# Fitting a helical minibinder to a carbonic anhydrase

A phenylalanine sits in a loop near the start of carbonic anhydrase from Siboglinidae, offering a flat, oily ring for a partner to lean on. It was part of the site covered by a 77-residue minibinder, which a script altered one mutant at a time. Every verdict on binding below came from a prediction, and the structures too were computed rather than measured.

Target sequence: MAAWDYEANGPATWAKSFPLAAGKKQSPIDIDPASVSKKSTSALVASYNPAASNTLTNTGLSFQVSVDGTLSGGPLGNEYKAASFHFHWSKTSAEGSEHTVAGKAYAAEAHIVHYNAAKYASFQDAVKADDGLAVLATFIQPGATNAGVQKIIDLLPSVPTKGDTATIPGGFDVACLLPGDQSKYWYYPGSLTTPPCFESVTWIVYKDPIQLCENQLAALRKITGCNFRPTLGLCGRQVSSSF

Starting binder: QELSLEEQLEFLREHMEELREEMREARRKLARSGGNDKGLQQLLEMYEVQMEMYDIAEEYIEEELAEERRERRRRRQ

This is the structural model for those sequences.
């Protein structure tokens, strides 16, 4: 039986092997700004160590880079520890983000994954709990070249196959994946957007996008053409805003 | 057609066995490199996390299947 993917074994079929994919707290969602509720939070504080973000992995359906750092404040009740980041995209820039805003899809979406190390001994323990993970999501639109992301783009030809790894010379400054105004975000309880789709994620979705140029987006597509999950229903959940 | 819980469990176990084979190959590559390849070390750590997530998903299906079987017994009474 083939592994899950985004083609013949795409998102519509995932619940056949991963029943949680049909749950009531699934991600991504469409964020309707007219329907969110403002809920004031403390400042969201992210701190990352660029030198520790030095290993790029081709995961077959995306890439992954390790991350060392912390995330606290905002809607989070504890300090979370960074684990990794990855992107989602599509065959063209007309779609590719996982979350959408009032039905608008962005060209791609960056996810920085953290786990609740204050409460759980490991990522694996955290993934079982509804407060176990926190993911920062940044929308990506076509535009100016992102000099930080170019370090990854330059290495992609050296990791052509699932399981290939490469060292990022000098590490990677994760801050290039964050918008200039990090005070404006939406947040809601949801899930991993890939199987097993555990419902353990506090999503923090930044309002303002970052940019990649079209050549950078085209380079991502050489890994795979499409790796985004379509949006799912709120099922009674409320989306909150910091602004 | 929707799969039975038994069929879902079989497919998940096939994914798990595929991952075990990838892990074995990565371990062989790491051993051939003298045990110090940082990329292969991190790849194995990623696979271990994925395997544990699949173990949790397996337990979920097994619990649903057990409940389905208890419900069938109750109906026959």
């Amino acid at each position: 039986m083939a592994a899950w993917d985004y083609e013949a074994n795409g998102p519509a079929t995932w619940a056949k092997s991963f029943p949680l994919a049909a749950g009531k707290k699934q991600s991504p969602i469409d964020i309707d700004p007219a329907s969110v509720s403002k809920k004031s939070t403390s400042a969201l504080v992210a701190s990352y160590n660029p030198a520790a973000s030095n290993t790029l992995t081709n995961t077959g359906l995306s890439f992954q880079v390790s991350v060392d750092g912390t995330l606290s404040g905002g809607p989070l009740g504890n300090e979370y520890k960074a684990a990794s980041f990855h992107f989602h995209w599509s065959k063209t820039s007309a779609e590719g983000s996982e979350h959408t805003v009032a039905g608008k899809a962005y060209a791609a979406e960056a996810h920085i994954v953290h786990y609740n190390a204050a409460k759980y001994a490991s990522f694996q323990d955290a993934v079982k709990a509804d407060d176990g993970l926190a993911v920062l999501a940044t929308f990506i639109q076509p535009g100016a070249t992102n000099a930080g992301v170019q370090k990854i783009i330059d290495l992609l030809p050296s990791v052509p196959t699932k399981g290939d790894t490469a060292t990022i010379p000098g590490g990677f400054d994760v801050a290039c994946l964050l918008p200039g105004d990090q005070s404006k975000y939406w947040y809601y309880p949801g899930s991993l957007t890939t199987p097993p789709c555990f419902e353990s994620v506090t999503w923090i979705v930044y309002k303002d996008p970052i940019q990649l140029c079209e050549n950078q987006l085209a380079a991502l597509r050489k890994i795979t053409g499409c790796n985004f999950r379509p949006t799912l229903g709120l099922c009674g959940r409320q989306v909150s805003s910091s602004f | 057609q929707e799969l039975s819980l038994e069929e879902q469990l079989e497919f998940l176990r096939e994914h798990m066995e595929e991952l075990r084979e990838e892990m074995r190959e990565a371990r062989r590559k790491l051993a051939r490199s003298g045990g110090n390849d940082k990329g292969l070390q991190q790849l194995l750590e990623m696979y271990e996390v994925q395997m544990e997530m699949y173990d949790i998903a397996e337990e979920y299906i097994e619990e649903e299947l057990a409940e389905e079987r208890r419900e069938r017994r109750r109906r026959r009474q």

The binder's first helix lay along the target's N-terminal stretch, including that phenylalanine, F18. Its second helix ran from target T55 and T57 past a hydrophobic patch formed by V127, P196 and F198. Each mutant was made from, and compared with, the best design up to that point, called the working design.

## F11I

Binder F11, in the first helix, rested against target M1. Think of F11I as a predicted downgrade to binding. Isoleucine only grazed target S17, so its shorter, beta-branched side chain probably lacked the reach to replace the ring.

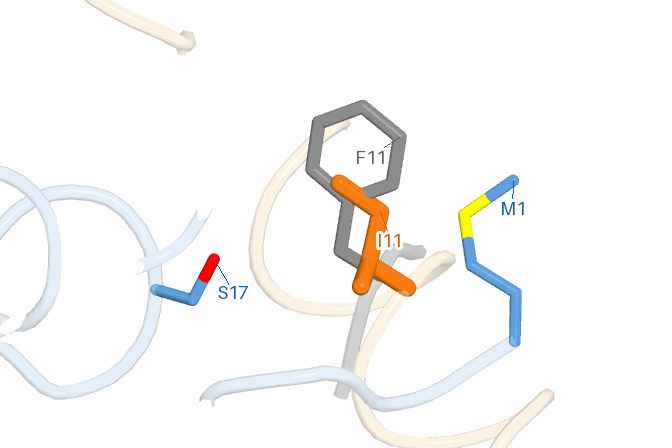
F11I near target M1 and S17, with the old side chain gray, the new one orange and target residues blue. Each close-up shows one of several predicted models, with close polar atoms joined by dashes; some don't hold up in repeat predictions, and the text doesn't count them.

## H15Q

One turn along, binder H15 lay against target A3 and F18. H15Q disfavored binding in the model. Glutamine kept the A3 contact and hydrogen-bonded to the backbone of target M1, but let go of F18. The new bond apparently did not repay the lost contact between rings.

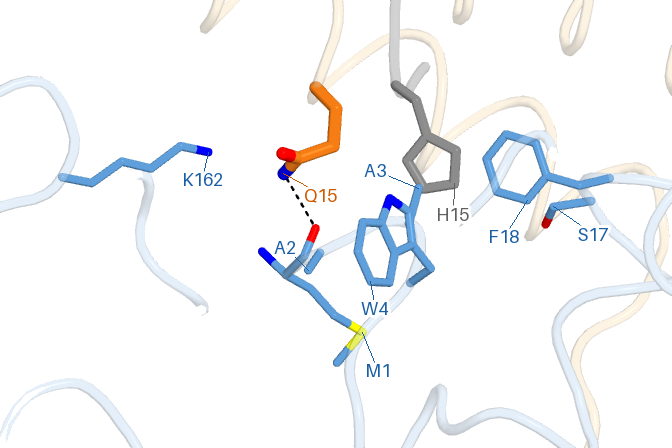
H15Q with nearby target residues, including M1, A3 and F18.

## Q8Y, M53V and E64L

In the first helix, binder Q8 hydrogen-bonded to the backbone of target A15 and K16. In the second, M53 covered target V127, P196 and F198, while E64 had no lasting contact. With Q8Y, M53V and E64L installed, the mutant was predicted to be a far inferior binder.

It could not be placed reliably on the target. Losing the glutamine's bonds or shortening the side chain over the hydrophobic patch could each have contributed.

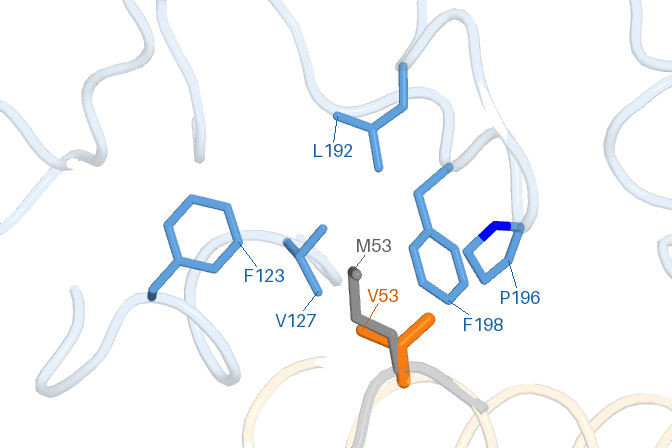
M53V, laid onto the earlier design's pose, near target V127, P196 and F198.

## E14V, G39N and M53L

Binder E14, in the first helix, made no regular contact. In the second, G39 skimmed target T55 and T165, and M53 sat on the hydrophobic patch. Think of E14V, G39N and M53L together as a computed upgrade. This mutant became the working design.

Binder N39 hydrogen-bonded to target T55 and T167 and lay against T165, L53 kept methionine's partners, and V14 brushed target M1. Binder H15 also picked up target W4. An amide plausibly suits a threonine-rich surface, and leucine has less flexibility to lose than methionine, but the credit belongs to the trio.

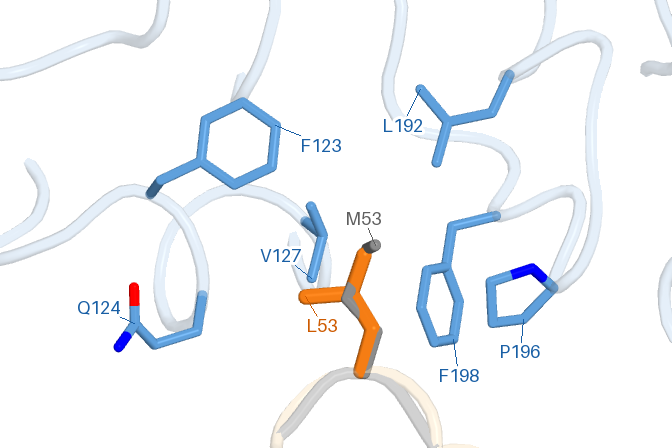
M53L among target residues including V127, P196 and F198.

## Q8R, L12N and N39S

Binder Q8 bonded to the backbone of target A15, its first-helix neighbor L12 leaned on target F18, and N39 bonded to target T55 and T167. Together, Q8R, L12N and N39S strongly disfavored predicted binding. No dependable arrangement of the complex emerged, perhaps because contacts on both helices were disturbed at once.

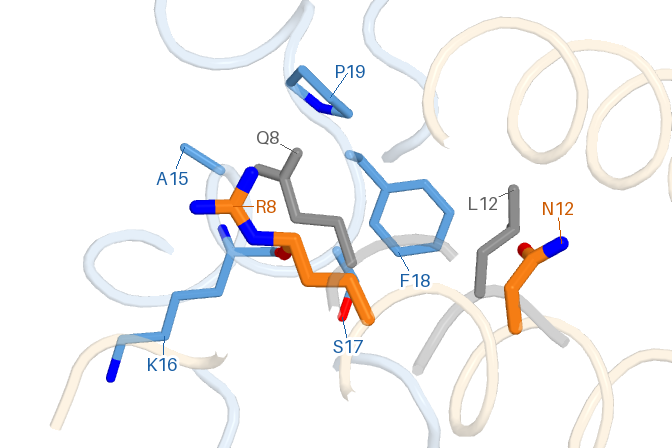
Q8R and L12N beside the target stretch from A15 to P19.

## N39K, M46D and Y54F

Along the second helix, binder N39 held its threonines, M46 lay over target T57 and T59, and Y54 touched target F18 and P196 while hydrogen-bonding to W4. With N39K, M46D and Y54F installed, the binder was expected to be much weaker.

Its position on the target was uncertain. Two new charges may have been costly to bury, and phenylalanine lacks tyrosine's hydrogen-bonding hydroxyl, but these effects could not be separated.

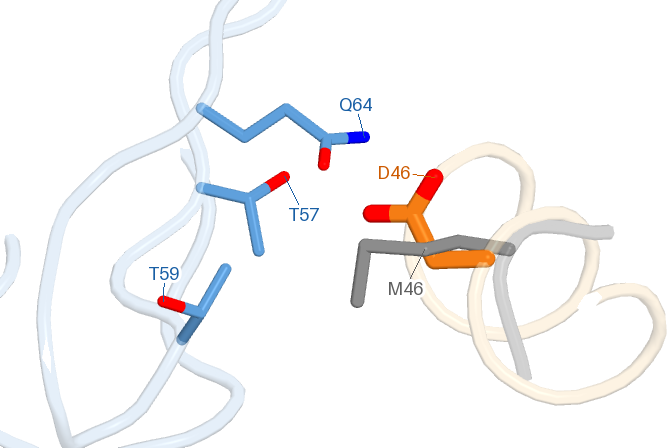
M46D, laid onto the earlier design's pose, with target T57, T59 and Q64.

## Q1F

Q1, in the binder's opening loop, made only glancing contact with target K16. Think of Q1F as a downgrade to modelled binding. The ring found no stable partner, while binder H15 lost target W4 and binder N39 lost its bond to target T55. The local contacts do not explain those distant changes.

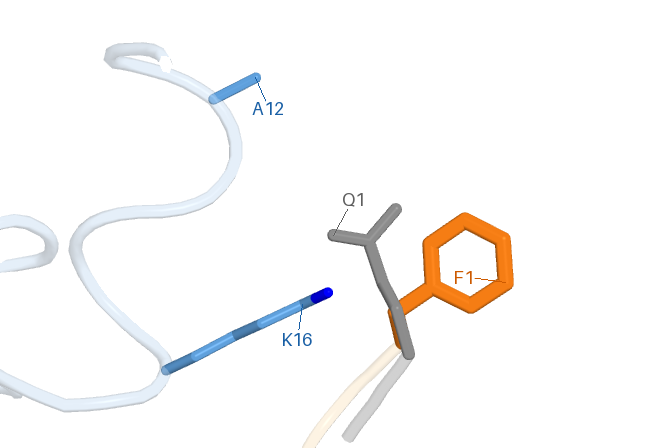
Q1F with target A12 and K16.

## Y47E, L53I and Y60E

In the second helix, binder Y47 grazed target G163, L53 covered the hydrophobic patch, and Y60 rested on target P19. The combination of Y47E, L53I and Y60E heavily disfavored binding in the prediction.

The model gave no trustworthy pose. Trading two aromatic rings for acids probably removed useful packing surface. Isoleucine, which branches close to the backbone like the earlier valine, may also have fitted position 53 poorly.

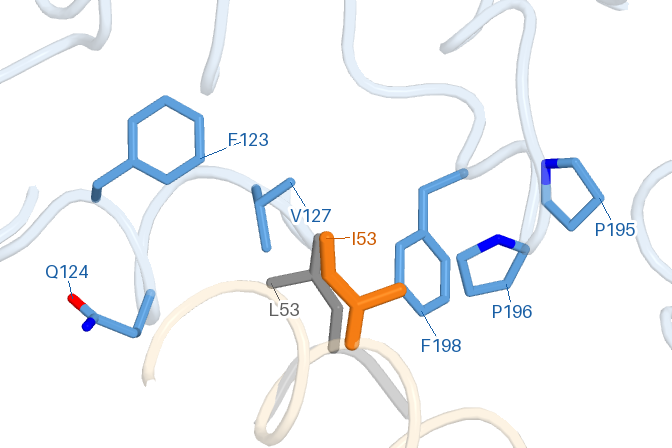
L53I near target residues including V127, P196 and F198.

## L3Y, N39L and M46S

Binder L3, in the opening loop, touched target K16, N39 bonded to target T55 and T167, and M46 covered target T57 and T59. With L3Y, N39L and M46S installed, the mutant was predicted to be a roughly equivalent binder. It was not carried forward.

Binder Y3 still met target K16, L39 settled against target T165 and A166, and S46 made no lasting contact. Binder F11 gained target K16 and S17. New packing may have offset the losses, and in this combination neither N39 nor M46 was indispensable.

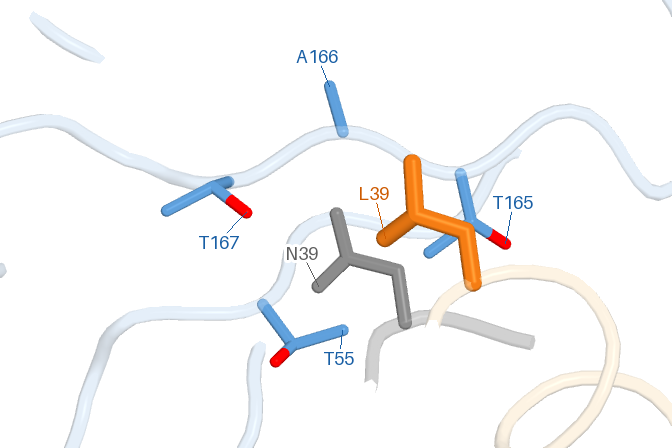
N39L with target T55, T165, A166 and T167.

## L12H

Binder L12 made a purely nonpolar contact with target F18. Think of L12H as an upgrade to predicted binding. It joined the working design.

Histidine stayed against F18 and added a hydrogen bond to the backbone of target S17. A ring with polar nitrogens can do both jobs, which likely explains the gain. Nearby, binder Q8 shifted its packing from target K16 to P19, and binder V14 and E18 settled on target M1. Binder H15 lost target W4, and N39 lost its bond to target T55.

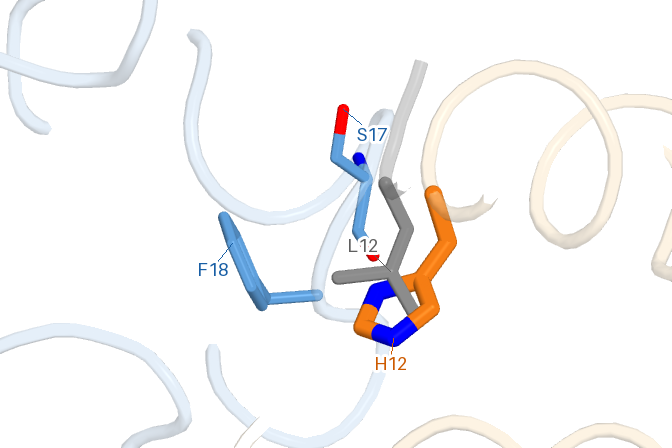
L12H beside target S17 and F18.

## Q8N

Binder Q8 now bonded to the backbone of target A15 and lay against P19. Q8N disfavored computed binding. Asparagine touched target K16 but kept neither of those contacts, suggesting that the same amide, on a chain one carbon shorter, could not span the gap. Farther off, binder E18 lost target M1, and N39 moved from target D164 back to the threonines.

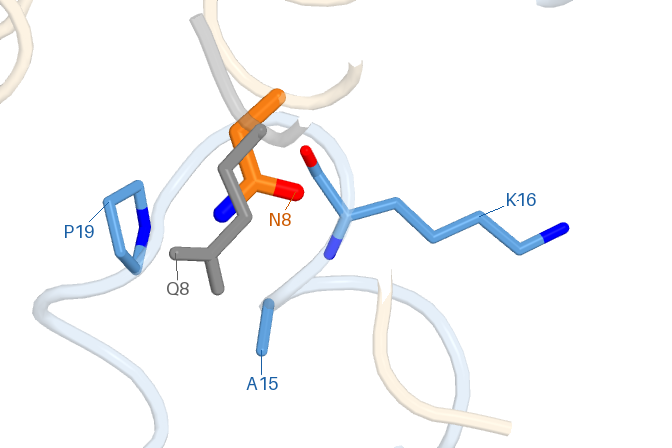
Q8N with target A15, K16 and P19.

## V49H

Binder V49, in the second helix, scarcely reached target Q124. With V49H installed, the mutant was predicted to be a superior binder, and it became the working design.

Histidine pressed against target F123 and hydrogen-bonded to Q124, while binder F11 gained target K16. As at position 12, the likely benefit was one side chain serving both an aromatic neighbor and a polar one.

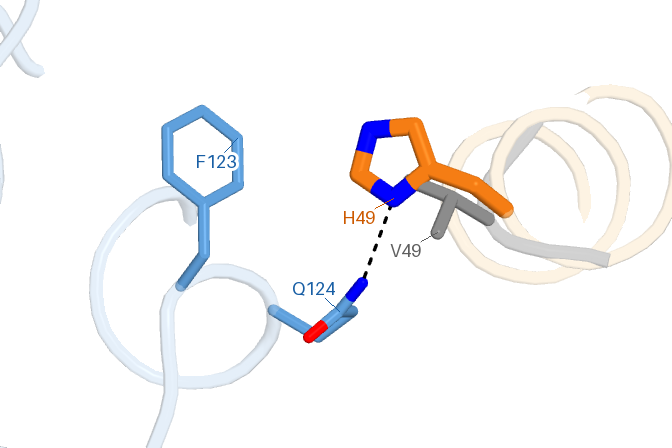
V49H beside target F123 and Q124.

## H49T

Binder H49 engaged both target F123 and Q124. Think of H49T as an expected downgrade to binding. Threonine only skimmed the pair, and binder N39 lost its bond to the backbone of target T165. Threonine is polar but about the size of valine, so polarity without reach seemed insufficient here.

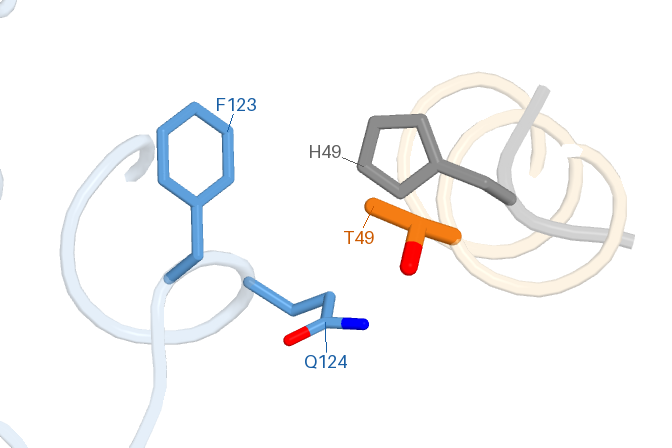
H49T beside target F123 and Q124.

## Q42Y

Binder Q42, in the second helix, rested on target T57 and T165. Q42Y was predicted to disfavor binding. Tyrosine lay against target T55 instead, perhaps because its bulky, rigid ring could not settle where the flexible glutamine had.

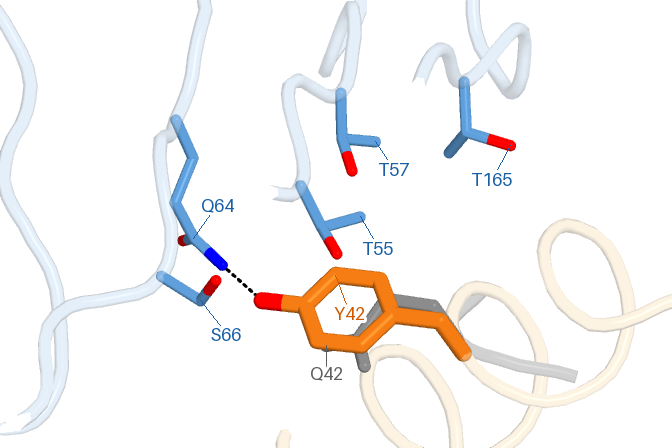
Q42Y, with the old binder laid onto the new pose, near target T55, T57 and T165.

## H12S

Binder H12 leaned on target F18 and bonded to the backbone of S17. With H12S installed, the binder was far inferior in the model.

Serine held no steady contact, and the pose shifted. Binder Q8 lost target A15 and P19, and F11 lost target K16. A salt bridge from binder E22 to target K162 and renewed contact between binder N39 and target T55 did not compensate. A large side chain at position 12, whether leucine or histidine, probably helped seat the first helix.

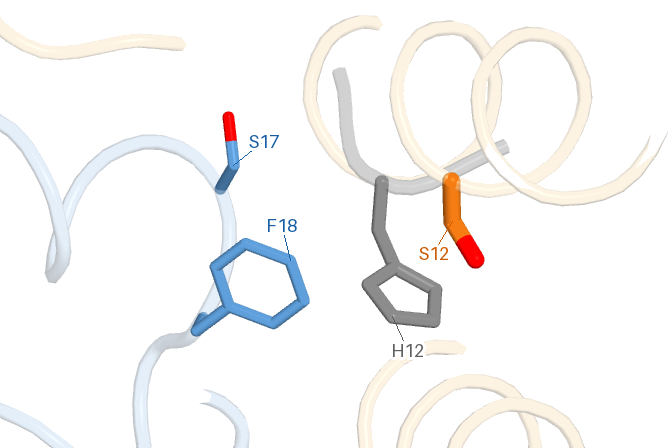
H12S beside target S17 and F18.

## F11L, L53M and I56L

Binder F11 touched target K16 and S17, L53 touched target P196 and F198, and I56, a turn along the second helix, met target Q124, K128 and F198. Think of F11L, L53M and I56L as a neutral set for predicted binding. The working design stayed as it was.

All three positions kept their partners, and M53 also reached target V127. Binder Y60 gained target P19, while A57 lost target F198. These hydrophobic substitutions apparently covered much the same surface.

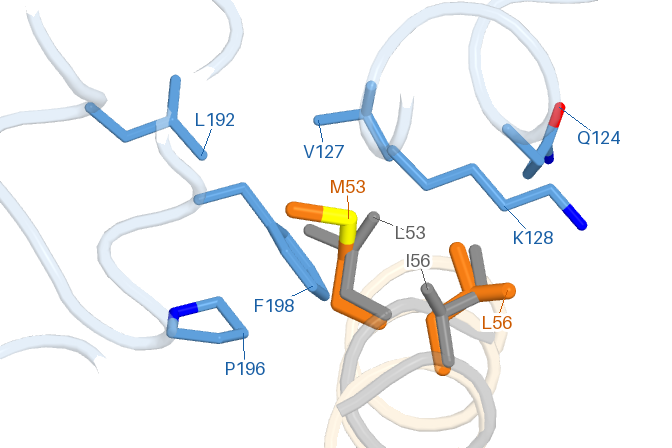
L53M and I56L near target Q124, V127, K128, P196 and F198.

## K38R, N39M and Y54A

In the second helix, binder K38 brushed target T165, N39 bonded to target D164 and the backbone of T165, and Y54 lay against target F18. K38R, N39M and Y54A together sharply disfavored modelled binding.

No reliable complex was obtained. Removing the large ring beside F18 is a plausible cause, though the other substitutions could have contributed.

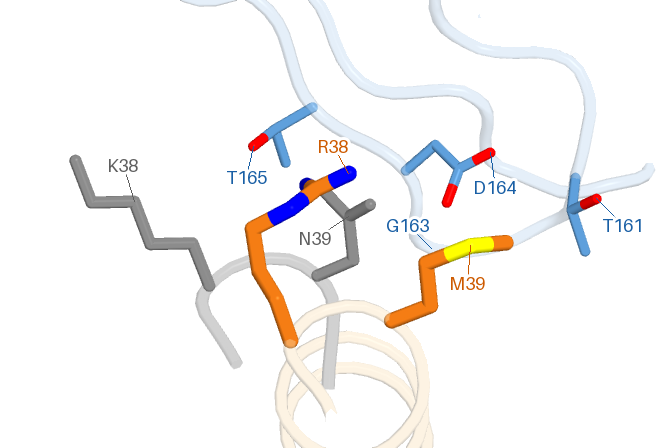
N39M and K38R with target T161, G163, D164 and T165.

## The final design

The best design overall was the one produced by V49H, which also carried L12H, E14V, G39N and M53L. It was predicted to bind far better than the starting binder, with a confidently modelled interface.

Final binder: QELSLEEQLEFHRVHMEELREEMREARRKLARSGGNDKNLQQLLEMYEHQMELYDIAEEYIEEELAEERRERRRRRQ

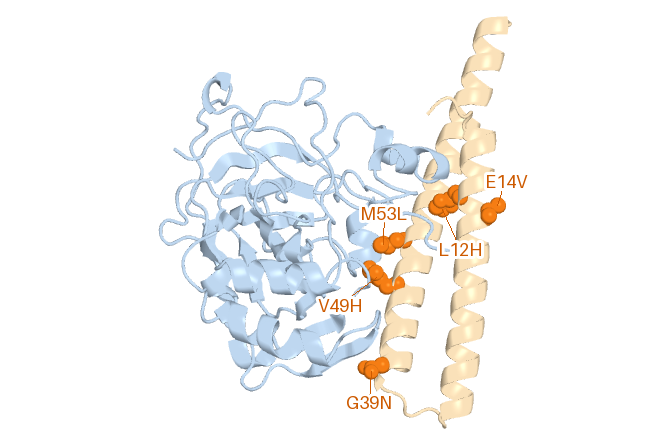
The final complex, with the target pale blue, the binder pale orange and side chains that differ from the start as orange spheres.

## What this target wants from a binder

The predictions most clearly favored histidine at binder positions 12 and 49, where it could lie against a target phenylalanine (F18 or F123) and hydrogen-bond to the adjacent residue. Small polar replacements fared worse, especially serine at 12. The models also preferred glutamine to the shorter asparagine at binder position 8, histidine to glutamine at 15, and glutamine to tyrosine at 42.

Around target P196 and F198, the predictions favored hydrophobic cover, with leucine or methionine at binder position 53 and isoleucine or leucine at 56. Binder position 11 accepted phenylalanine or, in a combination, leucine, but did worse with isoleucine. Binder N39 supplied hydrogen bonds, although one mutant did about as well without it.

The computed results argued against shortening side chains that just reach the target, and against phenylalanine at the binder's first position. They also suggested keeping binder Y54 and avoiding beta-branched residues at 53 or acids at 46, 47 and 60. Those last cautions are less certain, because each came from mutants with several substitutions.